# Antibody Fv variants against a STY4534 family ICE replication protein

The target is a STY4534 family ICE replication protein from Enterobacterales; the sequence shown may be one domain of it.

Target sequence: MSTQSQQASTKTEYFNLTIKGMGYLSNIRQVNGPNGTFISCVVNGLSGPTDNASYTRFDVTVAGKEASSLINRCQKSVDEDKQVLIGFVLSNPKTDIFTLNSGEHAGEQRVSLKARLIKVDWIK

Starting design, VH and VL, each chain numbered sequentially from 1: VH: QVQLQQPGAELVMPGASVKLSCKASGYTFTDYWMHWVKQRPGEGLEWIGEIDPKKDKTNDNQKFKGKATLTVDKSSSTAYMQLSSLTSEDSAVYYCARGLLPGLSGGVIGYWGQGTSVTVSS VL: DIQMTQSPSSLSASLGGKVTITCKASQDIGVFLAWYQHKPGKGPRLLIHYDGRLAPGIPSRFSGSGSGRDYSFSISNLEPVDIATYYCLQVRDGSTFGAGTKLELK

In silico complex, binder last:
């Protein structure tokens, strides 16, 4: 569906490539873009055995009013460095290679896993 | 393998205090909250509270405020619960238990000790 | 405080059968519910955690479902080792156990 369409019967079907899981939320930032303000944040997704889990970092943009509202409710807790666990659905995963510009590891390349946070299933 | 070792039994006098121990092994002690749970004979489970071994921060069930005090010793990977002003109502099995997920307060309890049976007798 | 009403308090069932235990929360607890098995002389054992997921090493004959305030836990193909008391636990706000269900085999 086009997000700007006002026709109730008009639809666009999309392929569905998503990642669903749970993970810890951090670094919530408001970003000014060409289409208005949006939220970016970090989601550290849990994977592997529950008694020895691994983390995968996602650098996400938050999509839609409902998900944005739920993430905004977490701002104070995240700013206070409290653990905030969310159930999430991500879409459009992509990689981005960047070079560190400062600090001990300046000049080294890193990979950012980028995605859109399209749904927050719950917050703990 | 996660293990939580508790002494099997404690016999204590009314009005006294007891300090129950819970020795953790098989994981990084400071990465997980430790919970304590009470069960009186013939009754169900009752959550007492939890402690973050990393920051020494506690969250307690209001019912046990003033009764139970949670502490940790990071160097020995041991959690403690002190019960004060003991009465017959404090006779119970007390479990320590580790949170399922690292760093999460108020979460699902994942791993349990075998419990310490506390008997308060005259 | 969130209260948990667990039913039934006890039940009897035949080997190979199926049982269902329920918990009702006094308010919406979402995915924040767990189920435990407790045998005398041992610590409780986690069976099911967040969003009805099985804990490591728990066989698939155990299942949990529900949302909002109403939750169900089932054991199929009952075995003698399933004789125990079962508890739900809510962790949405504080932590509250249900009163427990004692399972006996006929």

Every structure and every change in binding described here is computed, not measured, and whether any of these designs really binds is unknown.

1. What happens when a proline in the middle of CDR-H3 becomes a branched, greasy residue? The mutation is P102I in VH, made on the starting design, which is the first running best. In the model, VH Pro102 uses its backbone to hydrogen-bond with target Tyr24. Prediction: the variant comes out behind, and the running best stays as it is. The model does not place Ile102 with any confidence, so its contacts can't be read. One plausible reason is that proline stiffens the loop backbone in a way isoleucine does not.

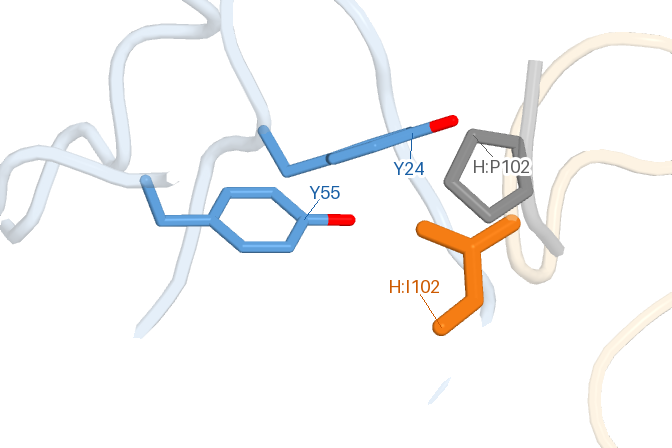
Close-up of P102I in VH, with the old side chain in gray, the new one in orange, and target residues Tyr24 and Tyr55 in blue. Each close-up shows one of several predicted models, with close polar atoms joined by dashes; a bond that most other predictions lack is treated as absent in the text.

2. Does a charged residue matter if it touches nothing? VH Asp56 lies in CDR-H2 and has no steady contact with the target. The mutation D56G removes its side chain altogether. Prediction: there is next to no change, and the running best is kept. Gly56 makes no steady contact either. Elsewhere, VH Tyr111 no longer rests against target Asp51 in the model, but that shift comes with no clear cost. The likely reason for the flat result is simply that this side chain has no partner on the target to lose.

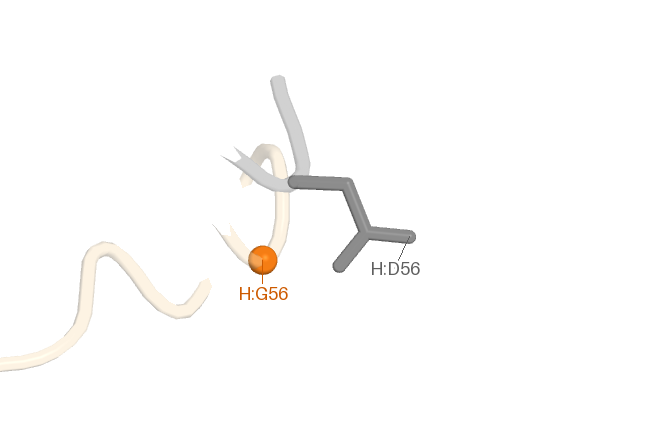
Close-up of D56G in VH, where no target residue is close enough to be drawn.

3. Can one greasy side chain stand in for another of the same size? VH Leu104, in CDR-H3, lies against target Leu85 and Lys124. The mutation L104I keeps the carbon count and moves the branch point. Prediction: the variant is roughly level with the running best, which is not replaced. Ile104 keeps both partners and adds target Tyr24 and Gln83, while VH Pro102 also comes to rest on Tyr24. Against that, VH Tyr111 loses its contact with target Asp51, and VL Arg92 loses a backbone hydrogen bond to Lys124. Gains and losses may roughly cancel.

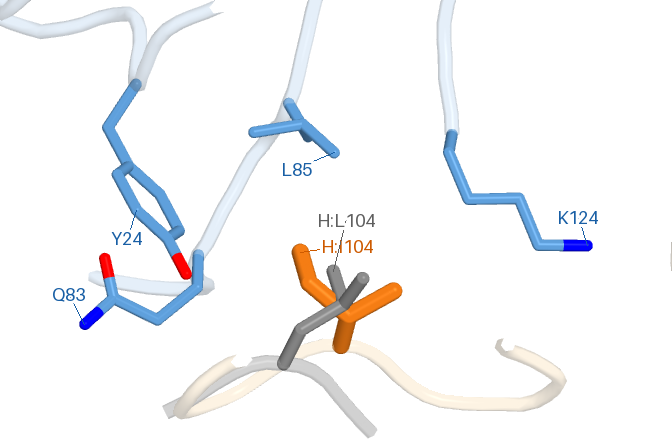
Close-up of L104I in VH, with target residues Tyr24, Gln83, Leu85 and Lys124.

4. What can a single methyl group do at a position that doesn't reach the target? VH Gly99 is near the start of CDR-H3 and makes no steady contact. The mutation is G99A. Prediction: predicted affinity rises, and this variant becomes the running best. Ala99 still touches nothing on the target. Next door, however, the side chain of VH Arg98 now hydrogen-bonds to the backbone of target Asp51, while VL Arg92 loses its backbone hydrogen bond to Lys124. Alanine is less flexible than glycine, so it may help hold the loop in a useful shape, though the contacts alone don't prove it.

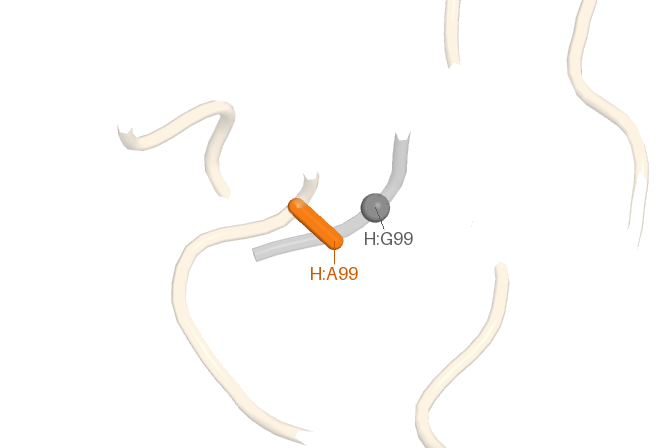
Close-up of G99A in VH, where no target residue is close enough to be drawn.

5. How much does a large aromatic residue at the end of CDR-H3 contribute? In the running best, VH Tyr111 lies against target Thr50 and hydrogen-bonds to Thr50 and Asp51, including the backbone of Asp51. The mutation Y111S keeps a hydroxyl but drops the ring. Prediction: the change is computed to be unfavorable, so the running best stands. Ser111 has no steady contact with the target. VH Val2 also leaves Asp51, and VH Arg98 loses its hydrogen bonds to the backbones of Thr50 and Asp51. Serine is probably too small to cover the surface that tyrosine fills.

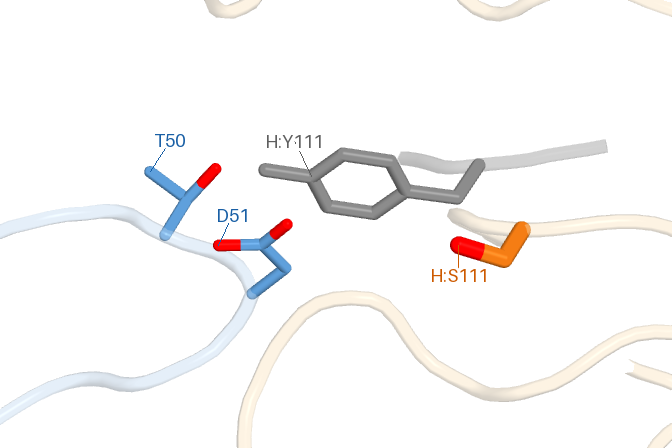
Close-up of Y111S in VH, with target residues Thr50 and Asp51.

6. Is one carbon fewer enough to notice? VH Leu100, in CDR-H3, sits against target Thr50. The mutation L100V shortens the side chain but keeps it greasy. Prediction: this variant falls behind, and the running best carries on. Val100 still meets Thr50, and VL Arg92 regains a backbone hydrogen bond to Lys124. Yet VH Val2 loses Asp51, and VH Arg98 loses its hydrogen bonds to the backbones of Thr50 and Asp51. The smaller side chain may support the surrounding loop less well.

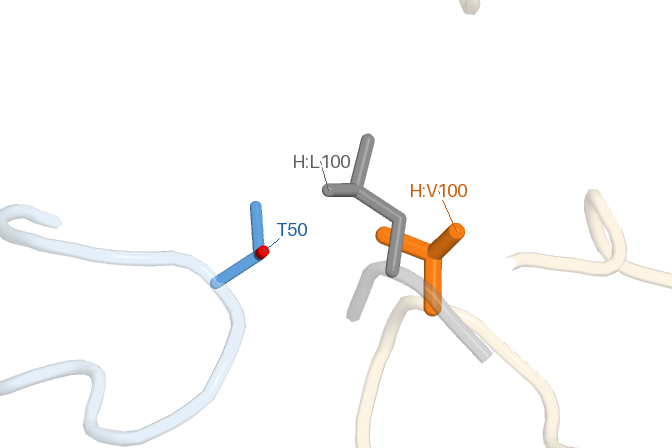
Close-up of L100V in VH, with target residue Thr50.

7. What if a bare glycine gains a long polar side chain? VH Gly103, near the tip of CDR-H3, only grazes target Tyr24 and Gln83. The mutation is G103Q. Prediction: the variant comes out ahead and becomes the running best, now carrying G99A and G103Q. Gln103 forms a hydrogen bond with target Tyr55. The likely reason is that an uncharged polar side chain finds polar partners here that glycine, having no side chain, cannot use.

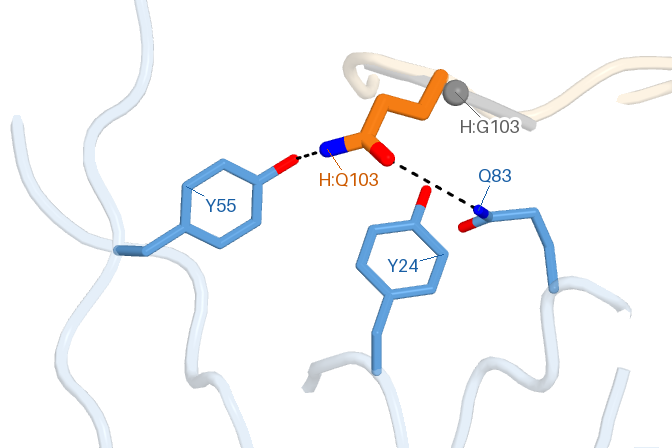
Close-up of G103Q in VH, with target residues Tyr24, Tyr55 and Gln83.

8. Can a greasy residue replace a tyrosine in CDR-H1? The side chain of VH Tyr32 hydrogen-bonds to the backbone of target Ala53. The mutation Y32L takes away both the ring and the hydroxyl. Prediction: predicted affinity falls by a large margin, and the running best is unchanged. The model gives no trustworthy placement for Leu32. Leucine cannot form a side-chain hydrogen bond, which may be the main loss, but this variant alone can't separate the hydroxyl from the ring.

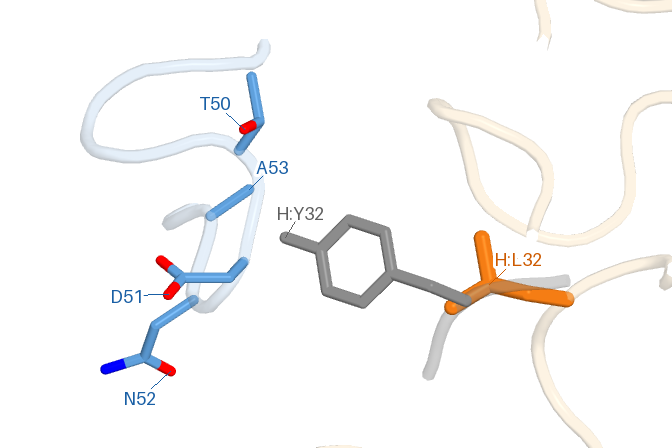
Close-up of Y32L in VH, with target residues Thr50, Asp51, Asn52 and Ala53.

9. What does reversing a charge do at the edge of the light chain's contact area? VL Asp51, in CDR-L2, makes only marginal contact with target Trp122. The mutation D51K turns a negative side chain into a longer, positive one. Prediction: the variant ranks far behind, and the running best holds its place. No reliable position emerges for Lys51. The slight original contact doesn't explain so large a drop; the target's nearby lysines, Lys20 and Lys124, may make added positive charge unwelcome.

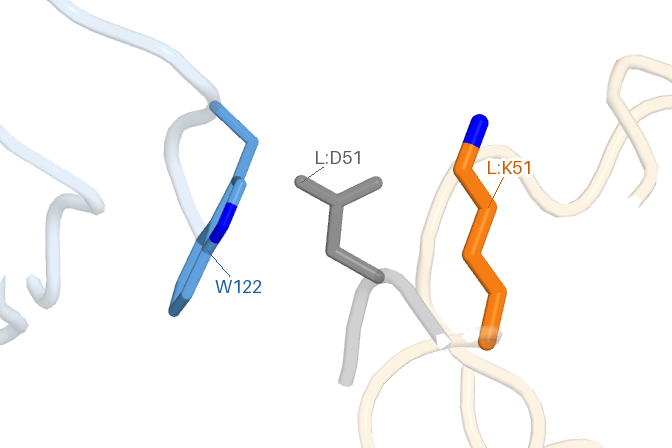
Close-up of D51K in VL, the variant laid onto the earlier design's pose, with target residue Trp122.

10. What about the opposite charge reversal, in CDR-L3? VL Arg92 lies at the fringe of target Lys124, with little real contact. The mutation R92E swaps positive for negative. Prediction: it is computed to be favorable, and the running best now carries G99A, G103Q and R92E. Glu92 itself still hardly meets Lys124, but VL Tyr50 now rests against that lysine. A negative charge near a lysine should be more comfortable than a second positive one, which is the probable reason.

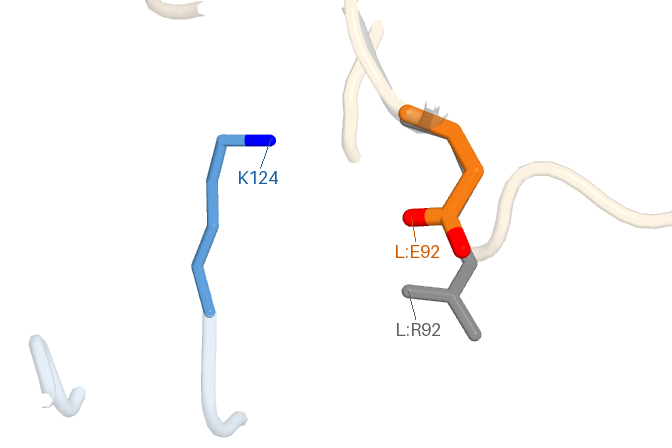
Close-up of R92E in VL, with target residue Lys124.

11. Can a short polar residue do the work of a long charged one? The side chain of VH Arg98, at the base of CDR-H3, hydrogen-bonds to the backbones of target Thr50 and Asp51. The mutation is R98S. Prediction: a large loss, with the running best retained. Ser98 cannot be placed with confidence. Serine can hydrogen-bond too, but it is much shorter, so it probably cannot reach the same partners.

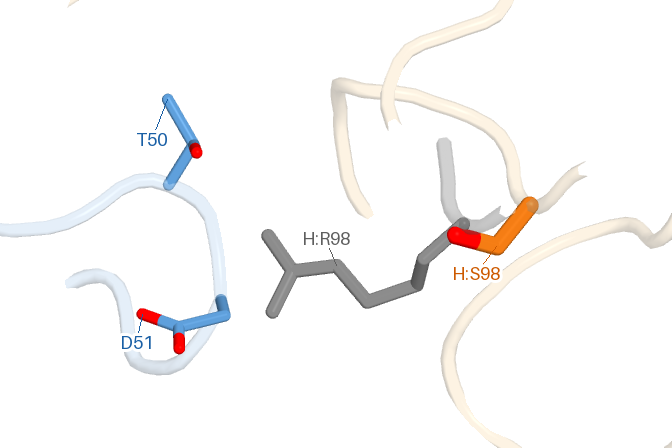
Close-up of R98S in VH, with target residues Thr50 and Asp51.

12. Is there room for a big aromatic ring where a glycine sits? VH Gly107, in CDR-H3, comes just within reach of target Lys124. The mutation G107Y adds a bulky side chain. Prediction: the variant drops far behind, leaving the running best in place. The model does not settle on a pose for Tyr107. Size is the likeliest problem, since a large ring may not fit where glycine does.

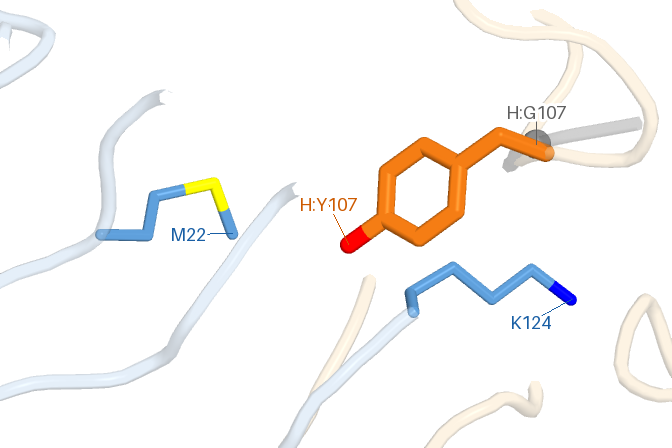
Close-up of G107Y in VH, with target residues Met22 and Lys124.

13. If one aromatic ring works, does a larger one work better? VL Phe32, in CDR-L1, lies against target Trp122 and Lys124. The mutation is F32W. Prediction: predicted affinity falls, and the running best remains. Trp32 keeps both partners, but its neighbors do not: VL Tyr50 loses Trp122 and Lys124, and VH Leu101 loses Leu85. The larger ring may be crowding side chains that share this surface.

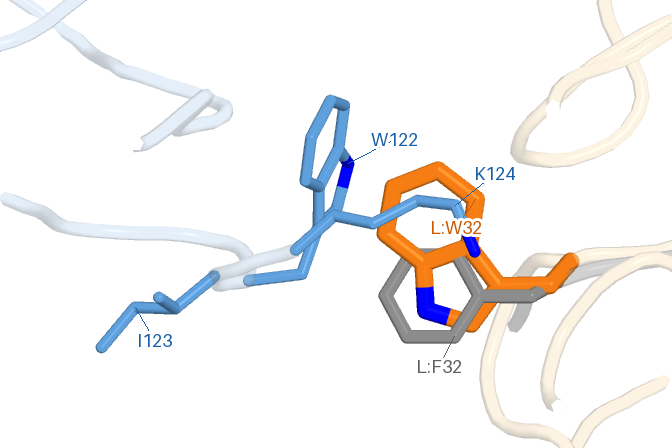
Close-up of F32W in VL, with target residues Trp122, Ile123 and Lys124.

14. What is a single hydroxyl worth? VH Tyr32 hydrogen-bonds through its side chain to the backbone of target Ala53. The mutation Y32F keeps the ring and removes only that hydroxyl. Prediction: the variant lands far behind, and the running best is not displaced. Phe32 has no steady contact with the target. VH Tyr27 and Thr28 both lose Asn52, and VH Arg98 loses its hydrogen bond to the backbone of Asp51. Because the ring is still there, the missing hydrogen bond is the natural suspect.

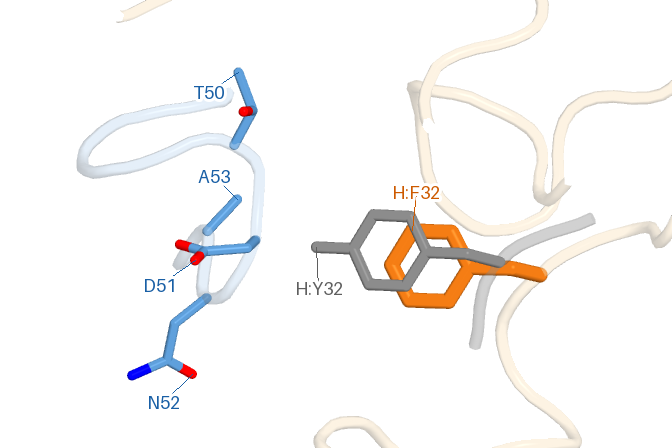
Close-up of Y32F in VH, with target residues Thr50, Asp51, Asn52 and Ala53.

15. Can the loop accept a proline at position 104? In the running best, VH Leu104 lies against target Lys124. The mutation is L104P. Prediction: this is strongly unfavorable, and the running best survives. Pro104 meets Gln83 instead of Lys124. VL Arg53 gains a salt bridge with target Asp121, but CDR-H1 loses the contacts of VH Tyr27 and Thr28 with Asn52 and of Tyr32 with Ala53. Proline's rigid backbone probably forces the loop into a different shape.

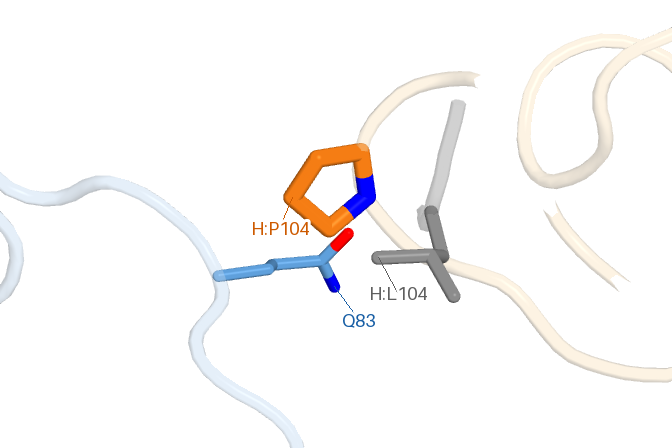
Close-up of L104P in VH, the old binder laid onto the new pose, with target residue Gln83.

16. Could a different hydrogen-bonding side chain serve at VH position 32? Tyr32 bonds to the backbone of target Ala53, and the mutation Y32R offers a long, positive side chain instead. Prediction: far behind once more, so the running best stays. Arg32 does form a hydrogen bond, but to the backbone of Thr50, where VH Arg98 loses its own. VH Tyr27 and Thr28 also lose Asn52. The new side chain may be competing with Arg98 rather than replacing what Tyr32 does.

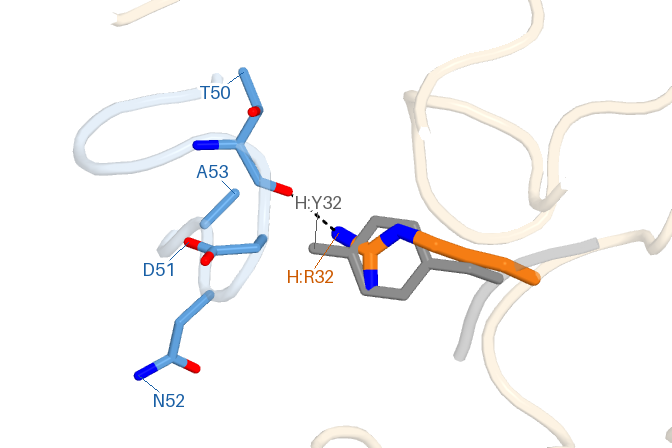
Close-up of Y32R in VH, with target residues Thr50, Asp51, Asn52 and Ala53.

The overall best is the variant from the tenth trial, with G99A and G103Q in VH and R92E in VL. It is predicted to be far better than the starting design, though its modelled interface is only moderately confident.

Final design, VH and VL: VH: QVQLQQPGAELVMPGASVKLSCKASGYTFTDYWMHWVKQRPGEGLEWIGEIDPKKDKTNDNQKFKGKATLTVDKSSSTAYMQLSSLTSEDSAVYYCARALLPQLSGGVIGYWGQGTSVTVSS VL: DIQMTQSPSSLSASLGGKVTITCKASQDIGVFLAWYQHKPGKGPRLLIHYDGRLAPGIPSRFSGSGSGRDYSFSISNLEPVDIATYYCLQVEDGSTFGAGTKLELK

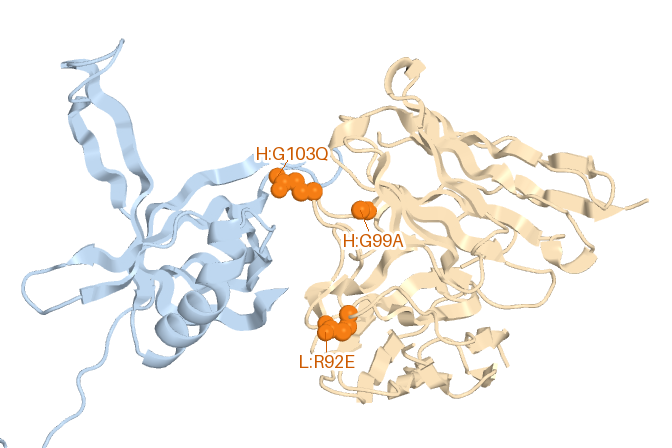
The whole final complex, with the target in pale blue, the binder in pale orange, and the side chains that differ from the start as orange spheres.

What does this target want from a binder? The predictions favor a heavy chain that grips the loop from Thr50 to Ala53 with specific polar side chains. VH position 32 wants tyrosine: leucine, phenylalanine and arginine all fall far behind, and the phenylalanine result points to the hydroxyl. Position 98 favors a long arginine over serine, and position 111 favors a full tyrosine over serine.

Further along CDR-H3, shape matters as much as contact. Leucine is preferred to valine at 100, and leucine and isoleucine are about equal at 104, where proline is strongly disfavored. Proline is preferred to isoleucine at 102. Glutamine at 103 suits the polar groups around Tyr55, and alanine at 99 seems to help without touching the target. Glycine at 107 should not give way to a bulky ring.

On the light chain, Trp122 and Lys124 favor aromatic side chains of the right size: phenylalanine at 32 is preferred to tryptophan, apparently because it leaves room for Tyr50. Near the target's lysines, negative charge looks the safer choice, as glutamate at 92 and aspartate at 51 both suggest, though neither makes a strong contact of its own. What to avoid, then, is added positive charge there, extra bulk in a crowded spot, and the loss of a side chain that hydrogen-bonds to the target's backbone.